Designing a minibinder for human Tenascin-N

The target is a fibronectin type-III domain of human Tenascin-N, an extracellular matrix protein. The site spans a face of beta strands and the neighboring loops, where charged side chains lie among nonpolar ones.

Target sequence: VLGTAWVTDETENSLDVEWENPSTEVDYYKLRYGPMTGQEVAEVTVPKSSDPKSRYDITGLHPGTEYKITVVPMRGELEGKPILLNGRTEID

Starting binder, 66 residues long: QVEFRAFRSLFFNLRKPGSDIYYFVLIYRDNGEYKAYIEDDNGREYEAEADTFEEAIKKVLEIIAQ

Predicted structure:
Amino acid sequence: VLGTAWVTDETENSLDVEWENPSTEVDYYKLRYGPMTGQEVAEVTVPKSSDPKSRYDITGLHPGTEYKITVVPMRGELEGKPILLNGRTEID
Amino acid sequence: QVEFRAFRSLFFNLRKPGSDIYYFVLIYRDNGEYKAYIEDDNGREYEAEADTFEEAIKKVLEIIAQ
Repeated sequence: VLGTAWVTDETENSLDVEWENPSTEVDYYKLRYGPMTGQEVAEVTVPKSSDPKSRYDITGLHPGTEYKITVVPMRGELEGKPILLNGRTEID
Repeated sequence: QVEFRAFRSLFFNLRKPGSDIYYFVLIYRDNGEYKAYIEDDNGREYEAEADTFEEAIKKVLEIIAQ
């Protein structure tokens, strides 16, 4: 069962995201993110960590901006249910 | 258990025609259905589900057009 995800640190240009690795069958993750009102959408591939949790520090973000973020578990080319979360960068 | 499907979830923003209202839209598969999560820029949330992708898109557009 895939757990939840959360933001563990924020700066004016970054959001550090962490989530629990499921007990089974995930090969890696795709992490997608973009500002709430913009049209920008980025995607990165995140290896599954050998630790109980995986993480990724999203950089290059705009200050004072709310972002939608999804963590998508992957098995080969197949997608699992996305985990959706919000993050907000600090004001500059 | 995490269920895996041959469907790439969609992550996008739309602006309501003729207005300044923006929507975040996530469309994904879950429990044998296509599901949509929609949030406007005031934080209101909407959900839809359908048996086909085309029906899910239609419901999203209906919500945005209201």

All structures and binding effects described here come from computation, not from measurement. Each candidate is made from the running best, initially the starting binder, and compared with it. Mutations are always in the binder and carry forward only where stated.

What happens on changing serine 9 to tyrosine in a loop and aspartate 40 to tryptophan in strand 3?

Result: Predicted affinity falls sharply, and the binder has no reliable placement. Its Ser9 normally hydrogen-bonds with target Arg32 and Glu79, while its Asp40 only grazes target Met36. Crowding at position 9 is plausible, but the two effects cannot be separated.

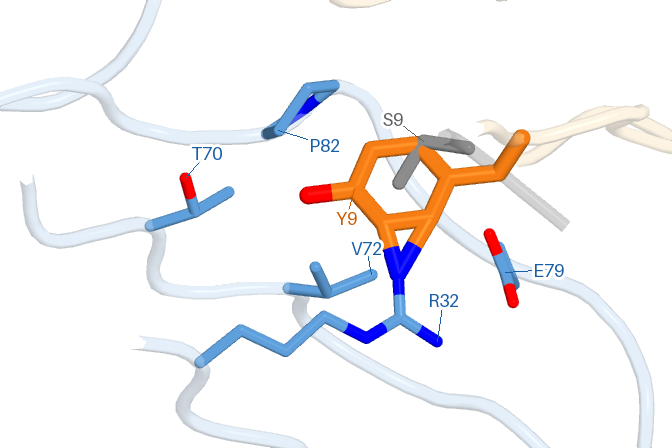
Serine 9 to tyrosine, with the old side chain gray, the new one orange and target residues, including Arg32 and Glu79, blue. Only one of the repeated predictions is pictured each time, with dashes for its possible hydrogen bonds; the text follows the consensus of the predictions, so the two can differ.

What does tyrosine 22 to histidine do in strand 2?

Result: Predicted binding is about the same. Histidine rests against target Thr37, which tyrosine only brushes, but this closer contact and small shifts elsewhere bring no net gain.

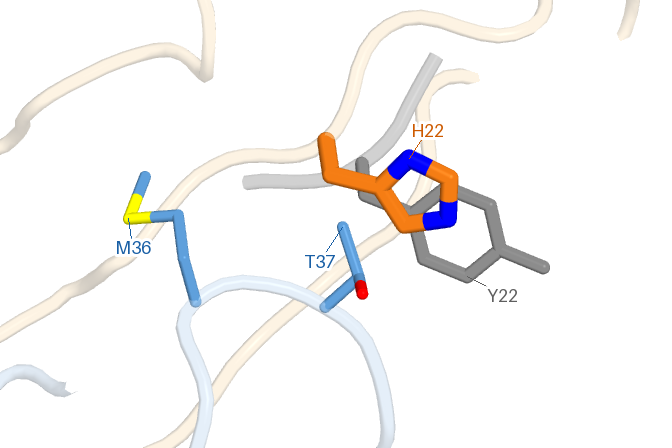
Tyrosine 22 to histidine, beside target Met36 and Thr37.

How does aspartate 40 to glutamate fare in strand 3?

Result: Predicted affinity holds roughly steady. The longer side chain keeps its negative charge and still scarcely reaches target Met36, as suits a peripheral position.

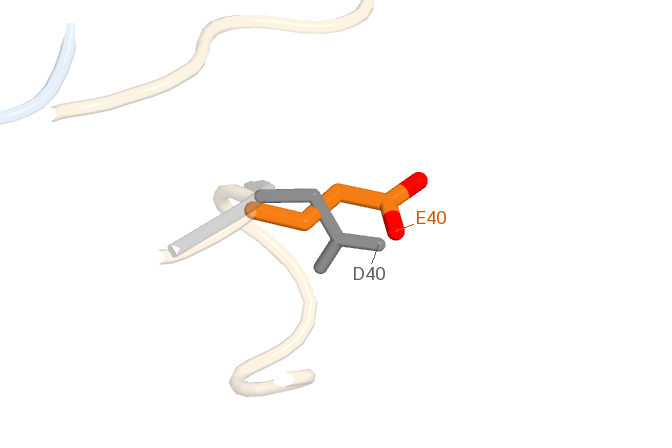
Aspartate 40 to glutamate, with no target residue near enough to draw.

What follows from arginine 5 to tryptophan in the opening loop, with phenylalanine 11 to serine in strand 1?

Result: This candidate is far less likely to bind, by the model, and its position is uncertain. Serine cannot cover the surface that Phe11 occupies on target Arg32, Tyr33, Val41 and Lys68 through Thr70. Tryptophan might also disturb the backbone hydrogen bond from position 5 to target Glu79.

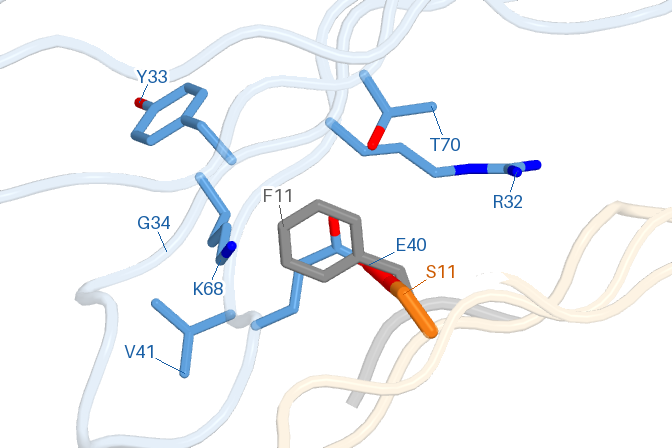
Phenylalanine 11 to serine, among target Arg32, Tyr33, Val41, Lys68 and Thr70.

What about serine 9 to arginine alone?

Result: Predicted binding is much weaker, with no dependable bound arrangement. A small hydrogen-bonding residue gives way to a long, positive one beside target Arg32. Crowding and charge repulsion are both possible, despite the target's negative Glu79 nearby.

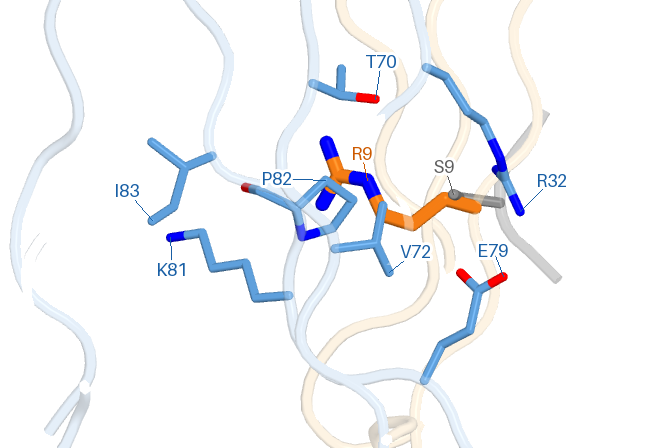
Serine 9 to arginine, overlaid on the earlier pose near target Arg32, Thr70 and Glu79.

How do the loop mutations glutamine 1 to leucine and arginine 8 to glutamate compare with the running best?

Result: There is little change in predicted affinity. Glu8 replaces repulsion from target Lys30 and Arg32 with a salt bridge to Arg32, but lies near the target's negative Glu43 and Glu79, which may cancel the benefit. Leu1 makes no lasting contact, and binder Asn13 loses its hydrogen bonds.

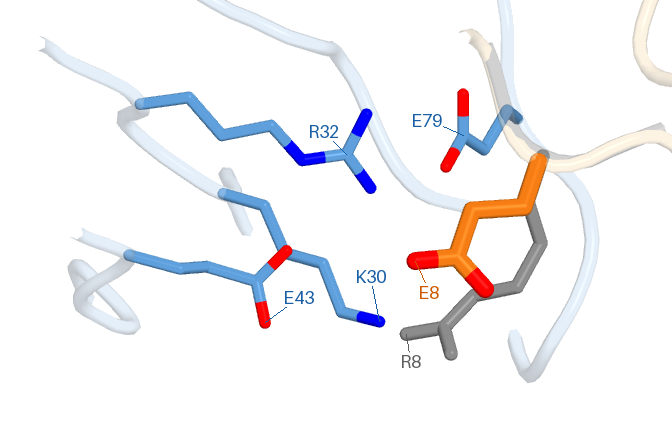
Arginine 8 to glutamate, among target Lys30, Arg32, Glu43 and Glu79.

What comes of phenylalanine 4 to threonine in the loop, together with phenylalanine 11 to leucine?

Result: The modelled interface deteriorates severely, leaving no trustworthy placement. Phe4 normally lies against target Val26, Pro73 through Arg75 and Leu78 through Gly80. Shrinking both aromatic side chains probably removes too much packing, though neither can be blamed alone.

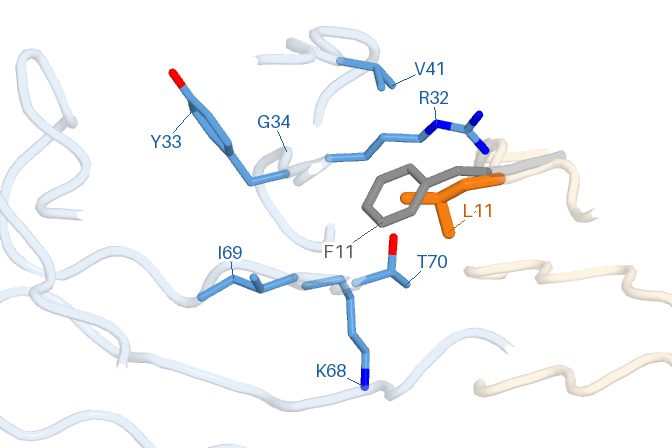
Phenylalanine 11 to leucine, overlaid on the earlier pose near target Arg32, Val41 and Thr70.

What is the effect of glutamate 39 to aspartate in strand 3?

Result: Predicted affinity falls. The salt bridge to target Lys68 survives, but packing against target Met36 disappears, as do the hydrogen bonds of binder Asn13. Glutamate's extra reach appears to matter.

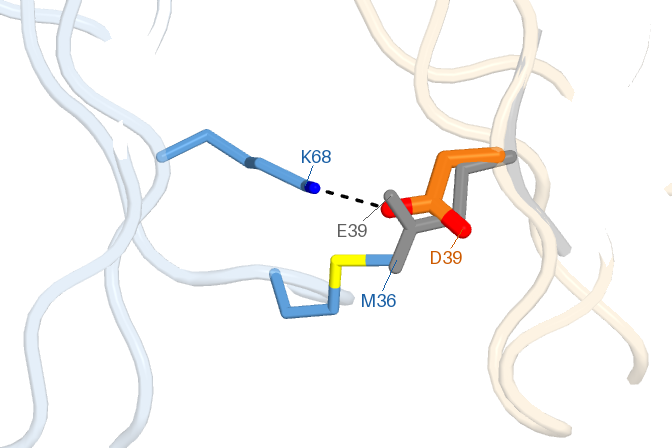
Glutamate 39 to aspartate, beside target Met36 and Lys68.

How does the design respond to asparagine 13 to tyrosine in strand 1?

Result: It is about as likely to bind, by the model. Hydrogen bonds to the target backbone shift from Pro35 and Gly38 to Gly34 and Pro35. The ring adds packing, including on target Met36, Val41 and Lys68, without evident benefit.

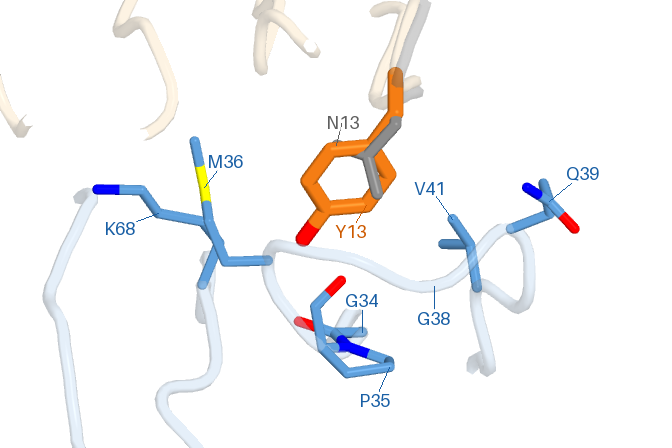
Asparagine 13 to tyrosine, near target Gly34, Pro35, Met36, Val41 and Lys68.

What happens with serine 9 to histidine plus phenylalanine 11 to glutamine?

Result: Predicted binding is weaker. His9 hydrogen-bonds to target Arg32, Thr70 and Glu79, and Gln11 to target Thr70 and the Lys68 backbone. Most of Phe11's packing is gone, however, and the new polar contacts may not repay that loss. Either mutation could contribute.

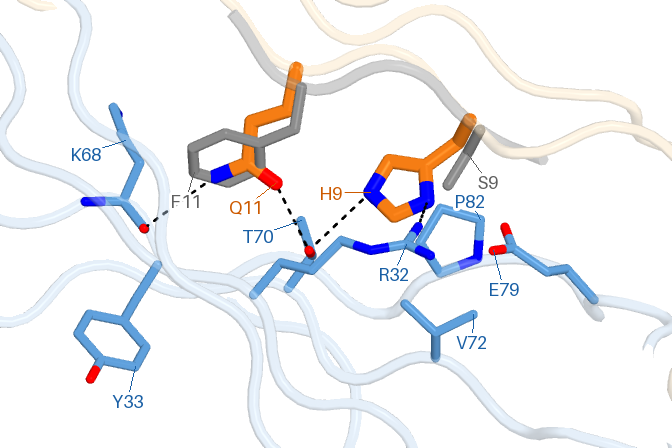
Serine 9 to histidine and phenylalanine 11 to glutamine, near target Arg32, Lys68, Thr70 and Glu79.

What does phenylalanine 4 to leucine do by itself?

Result: The modelled interface deteriorates. Leucine retains only target Arg75 and Leu78 from the ring's broad patch, and binder Asn13 loses its hydrogen bonds. Being nonpolar seems insufficient here without a large surface.

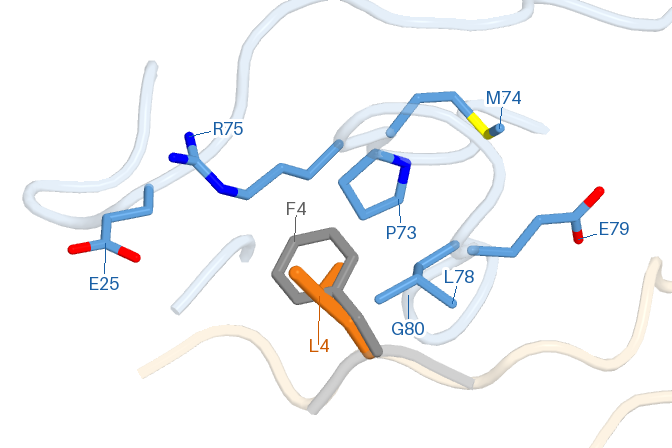
Phenylalanine 4 to leucine, beside target Pro73, Met74, Arg75 and Leu78.

How do phenylalanine 24 to asparagine and tyrosine 28 to arginine fare in strand 2?

Result: Predicted affinity falls steeply, and no convincing complex emerges. Phe24 normally covers target Met36, Lys68 and Leu84, while Tyr28 leans on target Lys81 and Pro82. Lost nonpolar packing, a positive charge near Lys81, or both may be responsible.

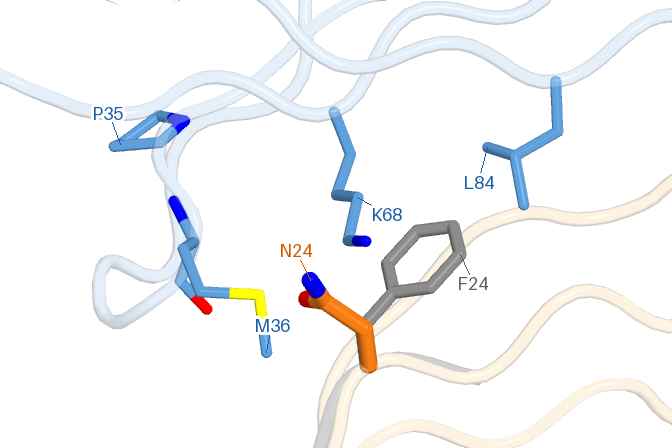
Phenylalanine 24 to asparagine, overlaid on the earlier pose near target Met36, Lys68 and Leu84.

What if phenylalanine 4 to leucine is paired with serine 9 to glutamine?

Result: By the model, the pair is much less likely to bind, and its placement is unresolved. The decline exceeds that of Leu4 alone, suggesting that glutamine fits poorly where serine meets target Arg32 and Glu79.

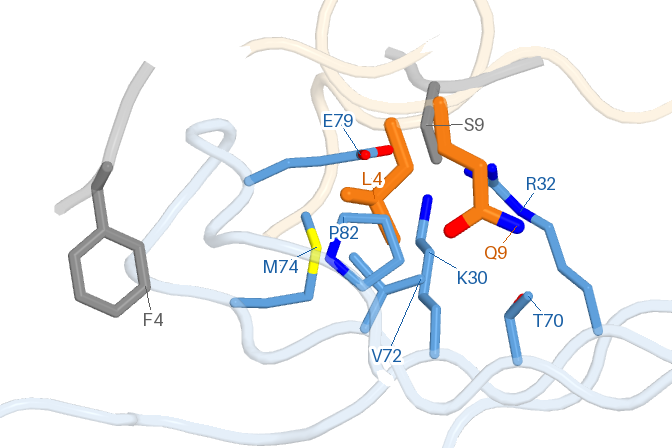
Phenylalanine 4 to leucine and serine 9 to glutamine, overlaid on the earlier pose near target Arg32, Met74 and Glu79.

What follows from glutamate 39 to isoleucine?

Result: Predicted binding weakens. The uncharged, branched side chain loses the salt bridge to target Lys68 and only skims that residue and Met36. Taken with the aspartate candidate, this suggests that both charge and reach count.

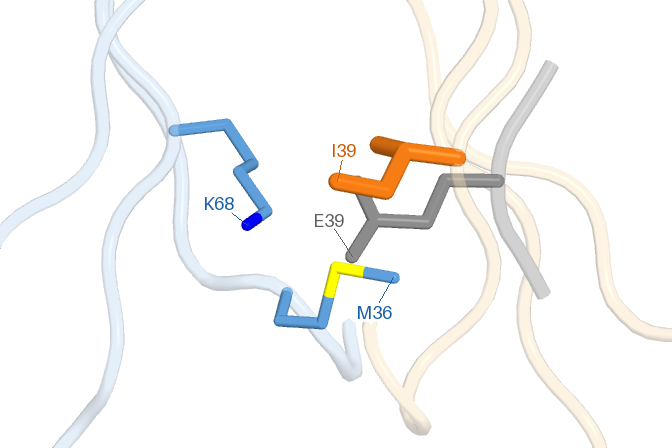
Glutamate 39 to isoleucine, beside target Met36 and Lys68.

What does valine 2 to glutamate do near the binder's amino terminus?

Result: Predicted affinity is essentially unchanged. Packing on target Val1, Leu2, Pro22 and Pro73 gives way to a hydrogen bond with the Val1 backbone, apparently an even trade.

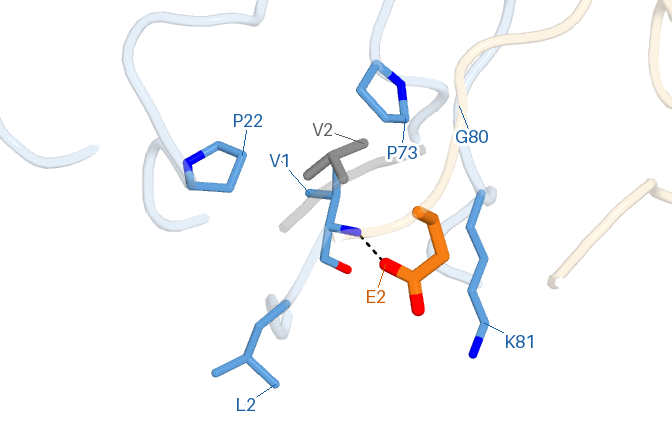
Valine 2 to glutamate, near target Val1, Leu2, Pro22 and Pro73.

What comes of valine 2 to isoleucine with phenylalanine 4 to tryptophan?

Result: Predicted affinity rises, and both mutations carry forward into a new running best. Trp4 keeps phenylalanine's contacts and adds packing and a hydrogen bond with target Glu25, while Ile2 touches the target only lightly. The larger ring and its NH donor offer a plausible explanation, but neither mutation is tested alone.

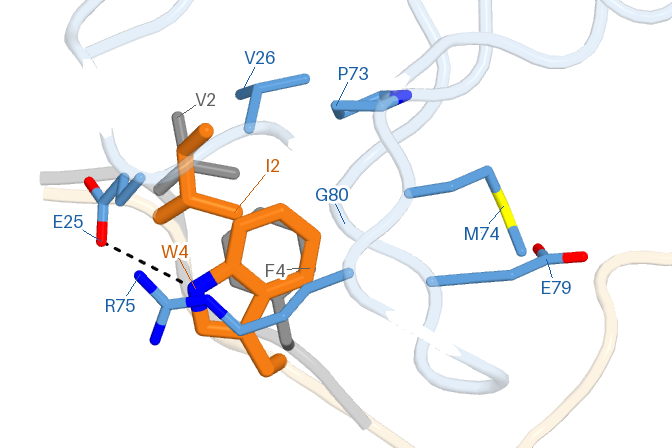
Valine 2 to isoleucine and phenylalanine 4 to tryptophan, near target Glu25, Val26, Pro73 and Arg75.

How do asparagine 13 to serine and phenylalanine 24 to glutamine fare together?

Result: The modelled interface deteriorates greatly. Ser13 keeps a hydrogen bond only to target Gly38. Gln24 bonds to the target's Met36 backbone but gives up packing on Lys68 and Leu84, and binder Phe11 slips off target Arg32 and Tyr33. Losing the ring may unsettle neighboring contacts, though Ser13 could share the blame.

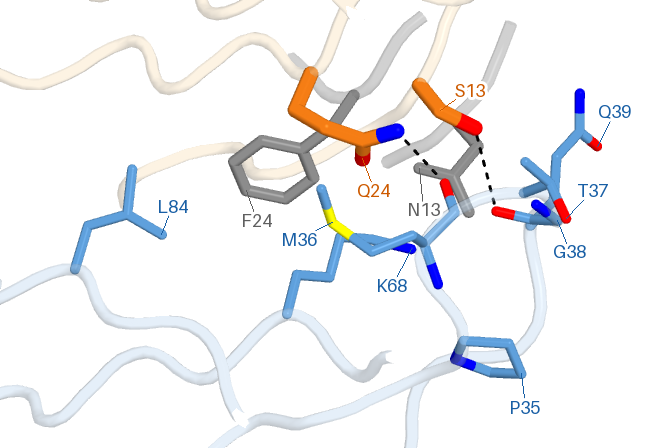
Asparagine 13 to serine and phenylalanine 24 to glutamine, near target Met36, Gly38, Lys68 and Leu84.

What is the effect of arginine 5 to serine in the loop?

Result: Predicted binding is stronger, and this candidate becomes the running best. The backbone-to-backbone hydrogen bond with target Glu79 persists, so the contacts do not explain the gain.

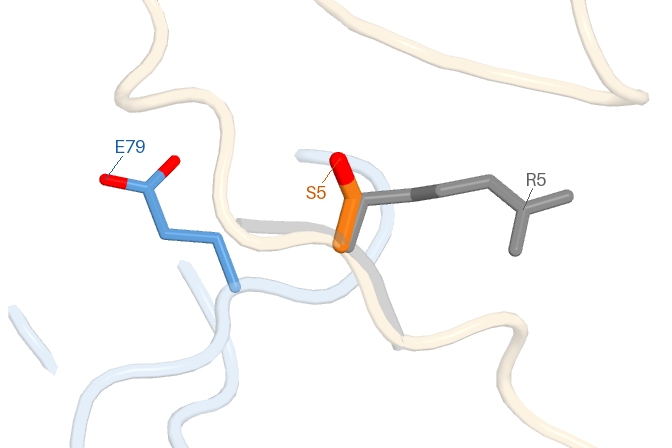
Arginine 5 to serine, beside target Glu79.

What about glutamine 1 to glutamate and phenylalanine 7 to isoleucine in the same loop?

Result: Predicted affinity falls. Position 1 still brushes target Val1, and now Thr24, while position 7 stays in faint contact with target Glu79. These marginal contacts leave the decline unexplained.

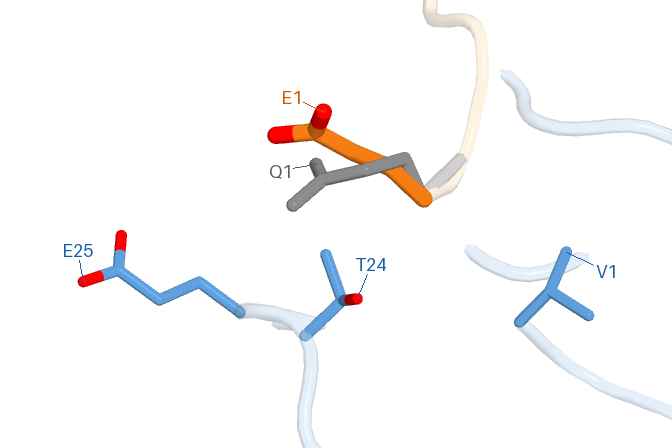
Glutamine 1 to glutamate, near target Val1, Thr24 and Glu25.

The best design overall carries valine 2 to isoleucine, phenylalanine 4 to tryptophan and arginine 5 to serine. Its predicted binding is much stronger than the starting binder's, and its interface is modelled with confidence.

Final sequence: QIEWSAFRSLFFNLRKPGSDIYYFVLIYRDNGEYKAYIEDDNGREYEAEADTFEEAIKKVLEIIAQ

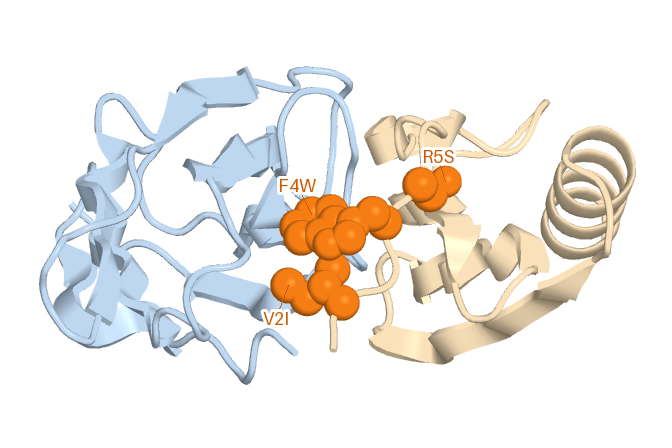
The whole final complex, with the target pale blue, the binder pale orange and side chains that differ from the start as orange spheres.

For this target, the predictions favor broad aromatic packing. Binder position 4 suits a large ring against target Val26 and the region from Pro73 to Gly80. The best design has tryptophan there, although its hydrogen bond to target Glu25 does not persist in the final model. Phenylalanine appears preferred at position 11, over target Arg32, Val41 and Thr70, and at position 24, over target Met36, Lys68 and Leu84, with Tyr28 against target Lys81 and Pro82. The evidence for these strand positions comes only from paired mutations.

Among polar residues, the predictions favor a small serine at position 9 between target Arg32 and Glu79, glutamate at 39 reaching target Lys68 and Met36, and serine over arginine at 5. Binder positions 2, 8, 13, 22 and 40 each tolerate at least one alternative. The modelled outcomes argue against shrinking the interface rings, enlarging Ser9, shortening or neutralizing Glu39, and relying on new hydrogen bonds to replace lost packing.